# A nanobody against a HIT domain-containing protein

The surface that this nanobody covered on its target, a HIT domain-containing protein from the NPAAA clade, consisted mostly of loops, with contributions from helices and strands. Hydrophobic side chains lay there among small polar ones.

Target sequence: MSVQARRLAVFCAHLNPTRLPPDPPALFLSPSLCAPHSEAENRTLQDDCVFCNIIRGQLPSLKLYEDDTCLCILDTSPLSHGHSLIIPKSHFPSLDATPPSVVAAMFSKVPFISNAIMKATGCSSFNLLVNNGAAAGQVIYHTHVHIIPRKAYDCLWASESLLRRRVNLDDEKVSQLAARIQKQLLPSDMSQESKNENFCSCKS

Starting nanobody (VHH, 115 residues): QLQLVESGGGLVQAGGSMRLSCAASRNIIFYYMGWHRQAPGKQRELVAKILGKIIKYADSVKGRFTISRDNTKNTVYLQMNSLKVEDTAVYYCAATELYSGETYWGQGTQVTVSS

Folding the sequences together gives this model.
């Protein structure tokens, strides 16, 4: 009933791309963008980014773990008890724009940090979640990974209608989709340095 | 859920001082707290905002207004000095959740500066 209707109303508010930010600090504070002459020439942190300001000590946080490359803090609007964020100390707008070495450093900490969170909260399960892009509900454009503790009766995902919707594989040529994806994974110069015609015929 | 109640408004002569208070119904440590104002016939505008060490003021009030907070009392203050007639407005307290961006508003308090 209403538990599933509340199925992440807060969570969907964070993820819903059509939700207007109640206080769009970036837009609202855009006039503060100052002269372009001072943008970004001294560091990778952004002046209007919440997570960058936490990293530089200008905003409060509940820090759980910190090393040279990343920071783990508690979420202040948690979906479950112990909901935490792993955040790189350098600013990247989203996971797909984050250098592989930074991604590796962040994810290598998950077993250690999550085990501590599980012991402290009495949970034995968690979700690892990344929202990449507005359509996936990303609100803060600084790469971060959610650790969301789970308990058997918490009902956070049990009846989430958006997550239970399935696409019929028979509606599309699955092999054709796989081939298109595989093509995008090749170096971009392999297949279209020019029109595609002569390179294959080069016999090189 | 978060409720904000402003107080301290009223009538004051130009050049005078006034202190507004905003009491929150719960802990505000992880909220951007701020004051906005709306003069008759104008758009609501930011006056001052505070969270942690970050404090920002509108250009029209820099040097005259000071925002502060007492987290143990869940209260935010706006000290207004050297008041001008153009500071006449309804002043609203606002609280924005740090990570979600959700904003809560008070009902407002009238400040009237007479010449």
């Amino acid at each position: 009933m209403s538990v599933q209707a509340r199925r992440l109303a807060v969570f969907c508010a964070h993820l819903n791309p059509t939700r207007l930010p109640p206080d769009p600090p970036a837009l609202f504070l855009s006039p503060s963008l100052c002269a372009p002459h001072s943008e970004a020439e001294n560091r990778t942190l952004q002046d209007d980014c919440v997570f960058c300001n936490i990293i530089r000590g200008q905003l409060p946080s509940l820090k759980l773990y910190e090393d040279d490359t990343c920071l783990c803090i508690l979420d202040t609007s948690p979906l479950s008890h112990g909901h935490s964020l792993i955040i790189p100390k350098s600013h990247f707008p989203s996971l797909d724009a984050t250098p592989p070495s930074v991604v590796a450093a962040m994810f290598s900490k998950v077993p250690f940090i999550s085990n501590a969170i599980m012991k402290a909260t009495g949970c034995s399960s968690f979700n690892l979640l990344v929202n990449n892009g507005a359509a996936a509900g990303q609100v803060i454009y600084h790469t971060h990974v959610h650790i969301i503790p789970r308990k058997a009766y918490d009902c956070l995902w049990a009846s989430e209608s958006l997550l239970r919707r399935r696409v019929n594989l028979d509606d599309e040529k699955v092999s054709q989709l796989a081939a298109r994806i595989q093509k995008q994974l090749l170096p971009s110069d392999m297949s279209q340095e020019s029109k595609n015609e002569n390179f294959c015929s080069c016999k090189s | 859920q978060l409720q904000l109640v402003e107080s301290g408004g009223g009538l004051v002569q130009a050049g005078g001082s006034m202190r507004l208070s905003c009491a929150a119904s719960r802990n505000i440590i992880f909220y951007y707290m701020g004051w906005h104002r709306q003069a008759p016939g104008k758009q609501r505008e930011l006056v001052a905002k505070i969270l942690g060490k970050i404090i920002k003021y509108a250009d029209s009030v820099k040097g005259r207004f000071t925002i502060s907070r007492d987290n143990t009392k869940n209260t935010v203050y706006l000290q207004m000095n050297s008041l001008k007639v153009e500071d006449t407005a309804v002043y609203y307290c606002a609280a924005t959740e740090l990570y979600s961006g959700e904003t809560y508003w008070g009902q407002g308090t009238q400040v009237t500066v007479s010449s």

All structures and binding outcomes described here were predicted computationally, not measured. Residues are numbered sequentially along each chain, not by an antibody scheme.

In the starting complex, the binder's CDR1 and CDR2 loops gathered around target Gln58 to Leu62, while CDR3 reached target Val50, Phe51 and Asp75 to Ser77. Each design made one substitution in the template, the best design up to that point, and was compared with it.

## Y99L

Y99L, in CDR3, was predicted to strengthen binding greatly. Tyr99 had lain against target Val50, Phe51, Ile54, Ile73, Asp75, Thr76 and Leu85. Leucine kept Val50, Phe51 and Asp75 and added Ile140. The binder shifted, and its Glu97 exchanged a hydrogen bond to target Ser77 for one to Thr76. The smaller side chain may have let the loop settle more comfortably. This design became the template.

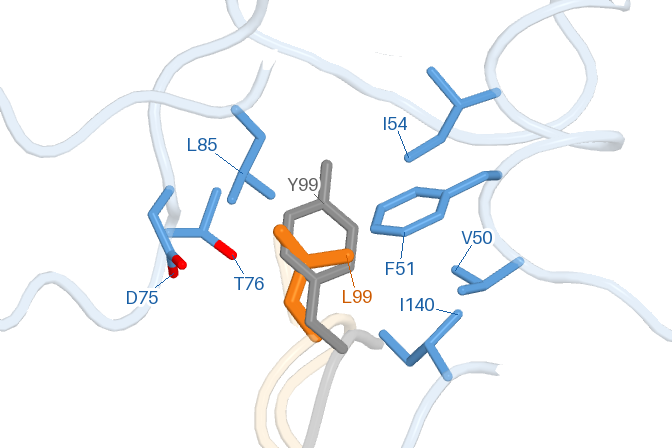
Y99L, with the old side chain gray, the new one orange, and target residues including Val50, Phe51, Asp75 and Ile140 blue. In every panel, a dashed line is a polar contact in that particular model; the text goes by what most predictions agree on, which may be fewer bonds.

## G101Q

Predicted affinity was essentially unchanged by G101Q in CDR3. Glycine had grazed target Arg19 and Leu20, whereas glutamine rested on Val139. Binder Leu98 gained target Leu59, and binder Leu99 traded Val50 for Thr76. The rearrangement brought no evident net benefit, and the template was kept.

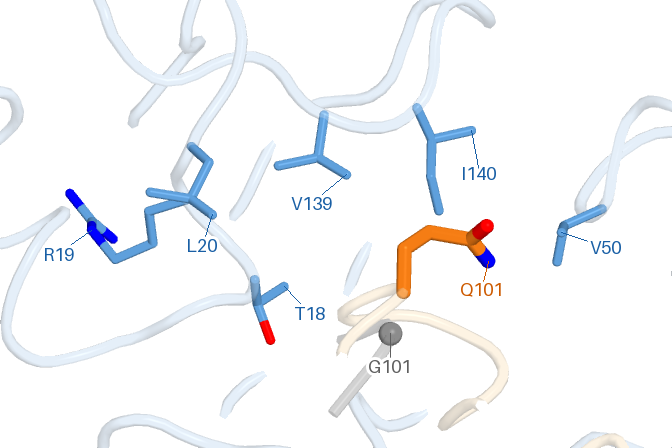
G101Q, shown with target Arg19, Leu20 and Val139.

## L51F

The CDR2 substitution L51F was predicted to destabilize the complex severely. Leu51 had sat against target Leu59 and Pro60, and with phenylalanine the binder could not be placed reliably. The ring was probably too bulky for that spot, although there were no dependable new contacts to confirm this. Leucine stayed.

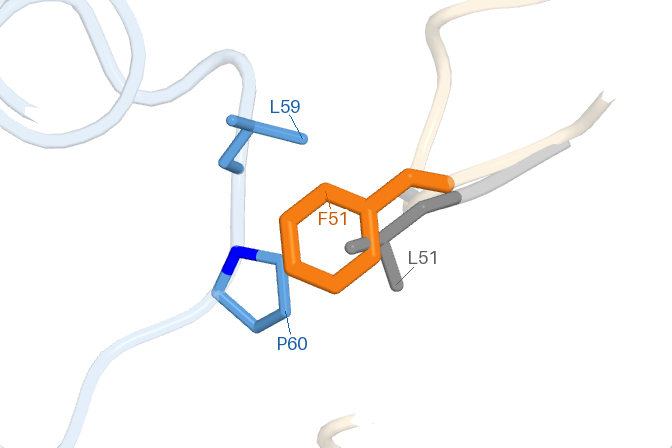
L51F laid onto the template's pose, beside target Leu59 and Pro60.

## Y32F

With Y32F in CDR1, predicted affinity increased. Tyrosine had only brushed target Leu59, but phenylalanine packed against it, while binder Leu99 lost target Val50 as the pose adjusted. Removing the hydroxyl plausibly suited the ring to its nonpolar neighbor. The substitution was carried forward, making Y32F+Y99L the template.

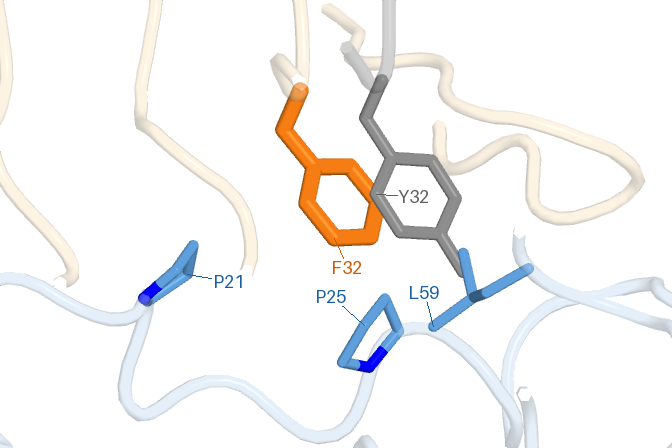
Y32F, with target Pro21, Pro25 and Leu59.

## F32L

F32L came out far behind in the prediction. Leucine touched target Phe28 instead of Leu59, and CDR2 loosened: binder Leu51, Lys53 and Ile54 lost their packing on target Pro60, Gln58 and Asn53, respectively. An aromatic ring here, preferably a nonpolar one, seemed to help seat the neighboring loop. Phe32 was retained.

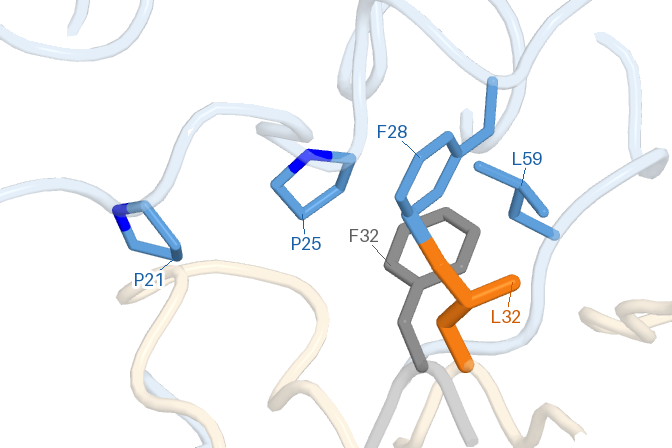
F32L among target Pro21, Pro25, Phe28 and Leu59.

## K56N

K56N, in CDR2, was expected to leave affinity about the same. Lysine had leaned on target Phe28, while asparagine found no lasting partner. Binder Phe32 picked up the contact with Phe28, perhaps offsetting the loss. The template did not change.

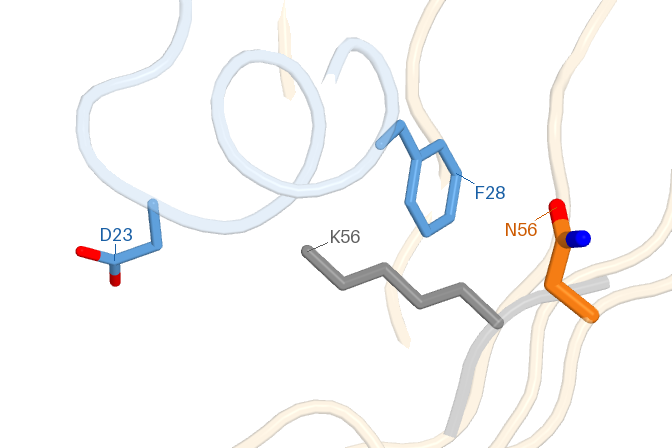
K56N, with target Asp23 and Phe28.

## I29V

The design carrying I29V in CDR1 came out level with the template in the prediction. Both side chains only skimmed target Pro60, so trimming a carbon presumably cost little. Binder Phe32 again gained target Phe28, without evident benefit, and Ile29 was kept.

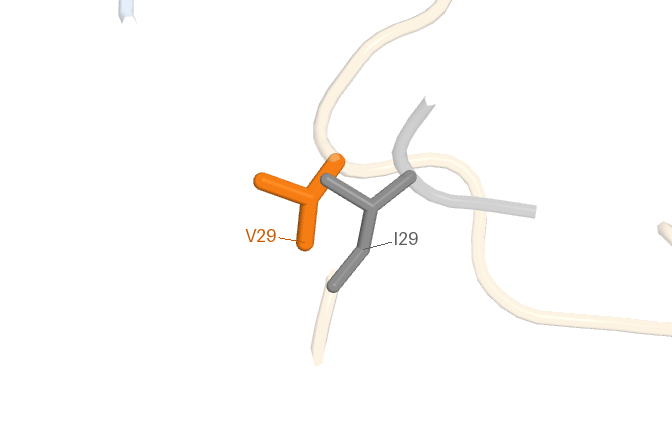
I29V, with no target residue near enough to be drawn.

## L99F

L99F was predicted to weaken binding. In the template, Leu99 contacted target Phe51 and Asp75. Phenylalanine added Val50, Ile54, Ile73, Thr76, Leu85 and Ile140, much like the original tyrosine. Both aromatic residues thus touched more of the target than leucine yet fared worse, suggesting that accommodating a ring carried a cost. Leucine remained.

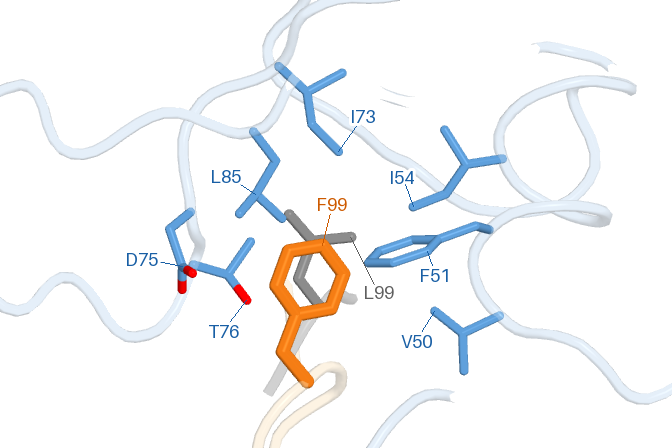
L99F amid target residues including Val50, Phe51, Ile73, Asp75 and Leu85.

## L99E

Predicted affinity decreased sharply with L99E. No trustworthy arrangement of the complex emerged. In leucine's place, glutamate would have put a negative charge beside the nonpolar ring of target Phe51 and the like charge of Asp75, a probable reason for the result. The substitution was dropped.

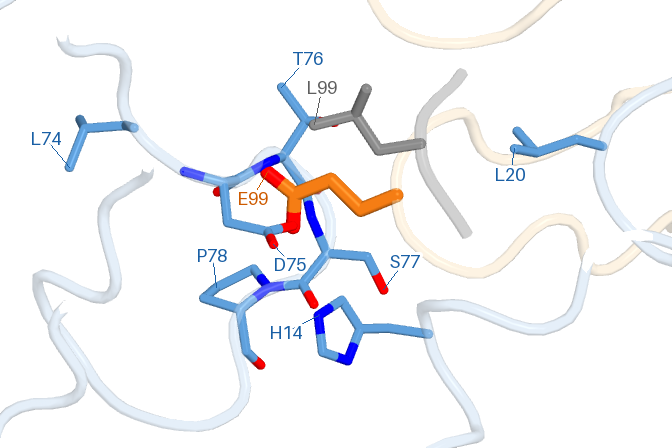
L99E superimposed on the template's pose, near target Leu74, Asp75, Thr76 and Ser77.

## L51Y

L51Y was expected to reduce affinity greatly. As with phenylalanine, the prediction gave no dependable placement for the binder. That both rings behaved alike pointed to size and shape, more than the hydroxyl, as the obstacle beside target Leu59 and Pro60. The template kept Leu51.

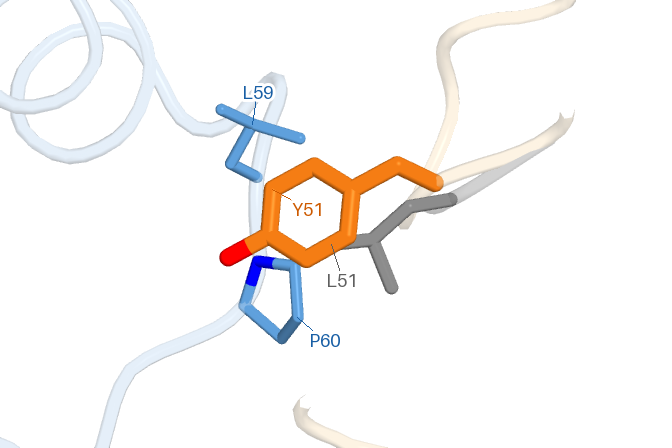
L51Y laid onto the template's pose, with target Leu59 and Pro60.

## S100T

In CDR3, S100T was predicted to destabilize the complex. Serine had lightly touched target Ala13, His14 and Ser77, and threonine grazed only Ser77. Binder Glu97 left target Thr76 and hydrogen-bonded to Ser77 again, reversing the switch seen with Y99L. The added methyl group may therefore have acted indirectly, by moving the loop. Serine was retained.

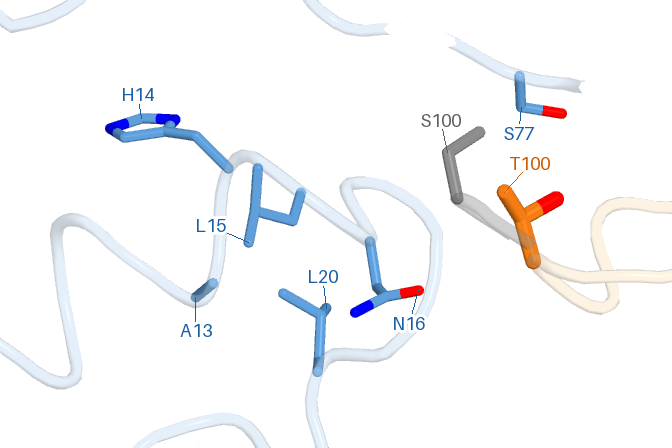
S100T, with target residues including Ala13, His14 and Ser77.

## F30Q

The CDR1 substitution F30Q fell far behind in the prediction. Phe30 had spread across target Pro60, Ser61, Leu62 and Thr76, whereas the glutamine design had no well-defined binding position. A flexible, polar amide probably could not replace that broad nonpolar face. The template stood.

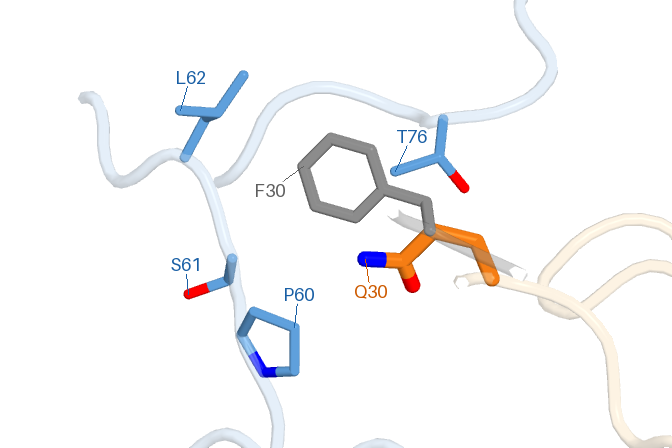
F30Q, with target Pro60, Ser61, Leu62 and Thr76.

## F30Y

F30Y was expected to reduce affinity. The pose shifted, but tyrosine met the same target residues as phenylalanine, so the contacts did not explain the loss. One possibility was the cost of partly burying a hydroxyl. The substitution was not adopted.

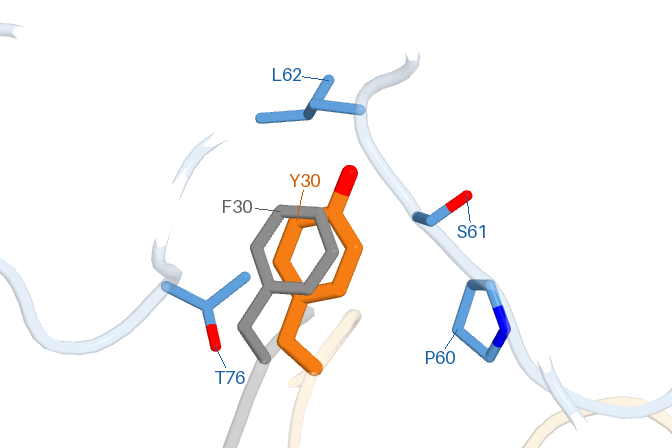
F30Y beside target Pro60, Ser61, Leu62 and Thr76.

## L98Q

With L98Q in CDR3, predicted affinity held roughly steady. Glutamine preserved leucine's contact with target Val50 and added a hydrogen bond to the backbone of target Pro60, while binder Leu99 regained Val50. These gains may only have repaid the cost of removing an amide from water. Leu98 stayed in the template.

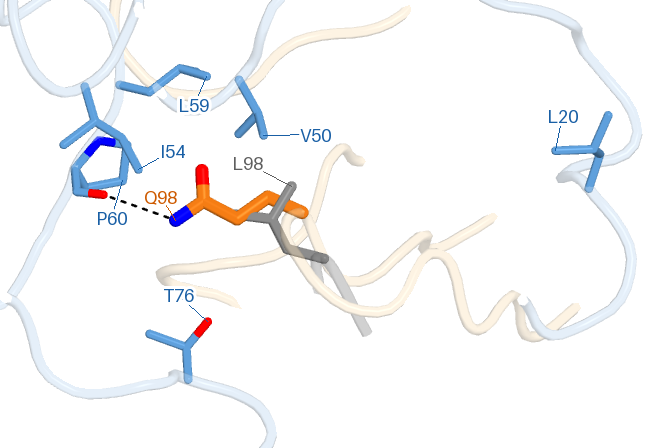
L98Q, with target residues including Val50, Leu59 and Pro60.

## G101S

G101S made no appreciable difference to predicted binding. Neither glycine nor serine held a persistent contact with the target, although binder Leu99 recovered target Val50. Together with G101Q, this suggested a tolerant position at the edge of the interface. Glycine was kept.

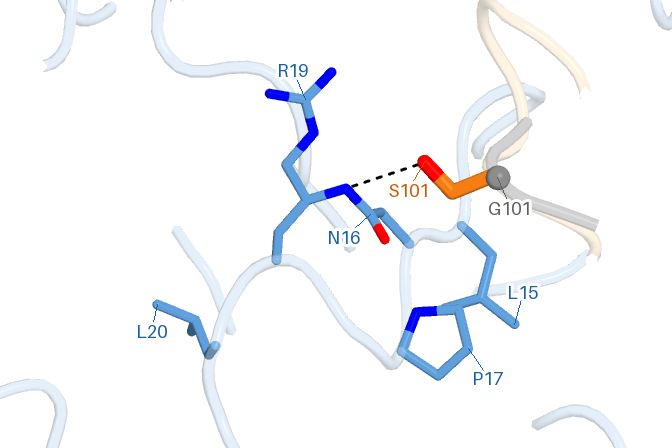
G101S, with target Leu15, Asn16, Pro17, Arg19 and Leu20.

## L98V

The L98V design came out behind in the prediction. Valine still touched target Val50 in a shifted pose, so no lost contact accounted for the result. Since leucine and glutamine performed alike, valine's shorter reach or its branching next to the backbone may have been responsible. It was not carried forward.

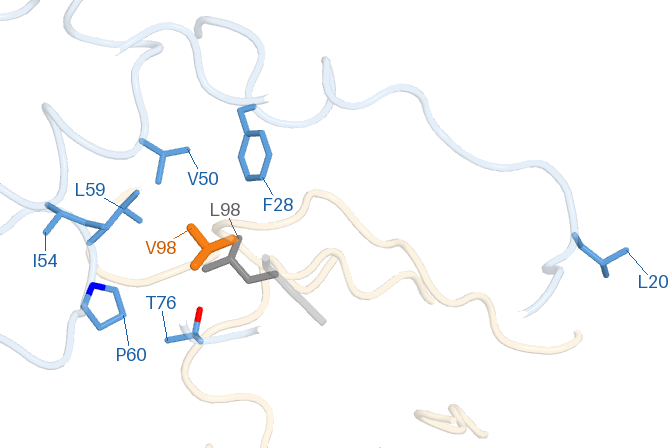
L98V, with target residues including Val50, Ile54 and Leu59.

## F30M

F30M was predicted to weaken binding. Methionine kept target Pro60, Ser61 and Thr76 but lost Leu62, while binder Leu98 gained target Leu59. A flexible hydrophobic chain appeared to be a partial substitute for the phenyl ring, better than glutamine but, like tyrosine, short of the original. Phe30 remained.

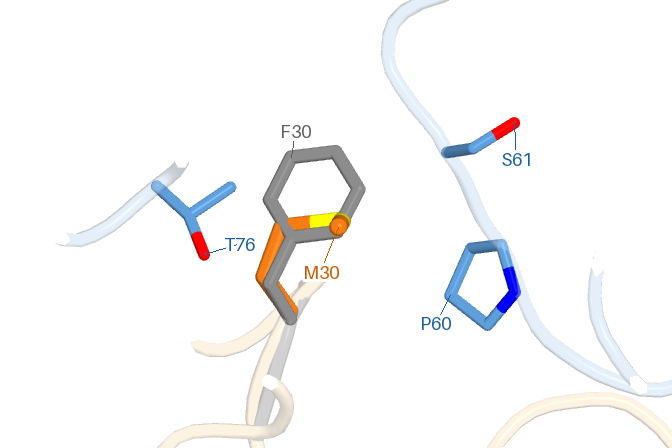
F30M, with the template laid onto the new pose beside target Pro60, Ser61 and Thr76.

## The final design

The best design overall was Y32F+Y99L, which came out far ahead of the starting nanobody in the prediction and had a confidently modelled interface.

Final sequence: QLQLVESGGGLVQAGGSMRLSCAASRNIIFYFMGWHRQAPGKQRELVAKILGKIIKYADSVKGRFTISRDNTKNTVYLQMNSLKVEDTAVYYCAATELLSGETYWGQGTQVTVSS

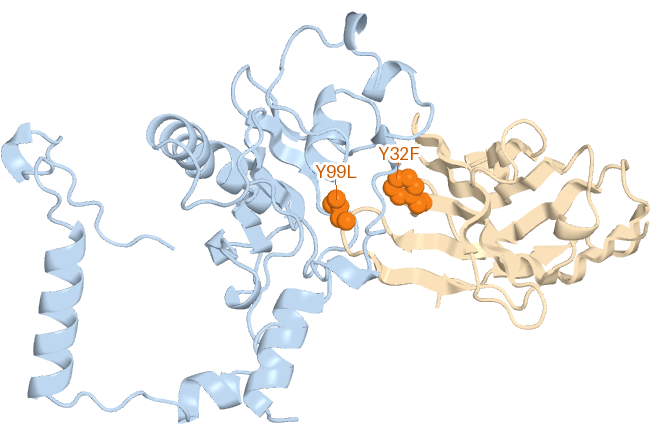
The final complex, with the target pale blue, the binder pale orange, and the substituted side chains Phe32 and Leu99 as orange spheres.

## What this target wants from a binder

The predictions favored closely fitted nonpolar side chains around target Leu59 to Leu62: phenylalanine at binder positions 30 and 32, and leucine at 51. Beside target Phe51 and Asp75, they preferred leucine at binder position 99 to larger rings. The final interface also included binder Ile54 against target Asn53, Gln58 and Leu59, a backbone hydrogen bond between binder Lys53 and target Gln58, and a hydrogen bond from binder Glu97 to target Thr76, although these binder positions were never varied.

Elsewhere on the binder, position 98 accepted leucine or glutamine, serine was preferred at 100, and positions 29, 56 and 101 tolerated the substitutions tried. The predictions argued most strongly against aromatic rings at 51, glutamate or tyrosine at 99, glutamine at 30 and leucine at 32. They also disfavored a ring hydroxyl at 30 or 32 and the β-branched residues tried at 98 and 100. On this surface, suitable shape and polarity were better guides to predicted affinity than the breadth of a side chain's contacts.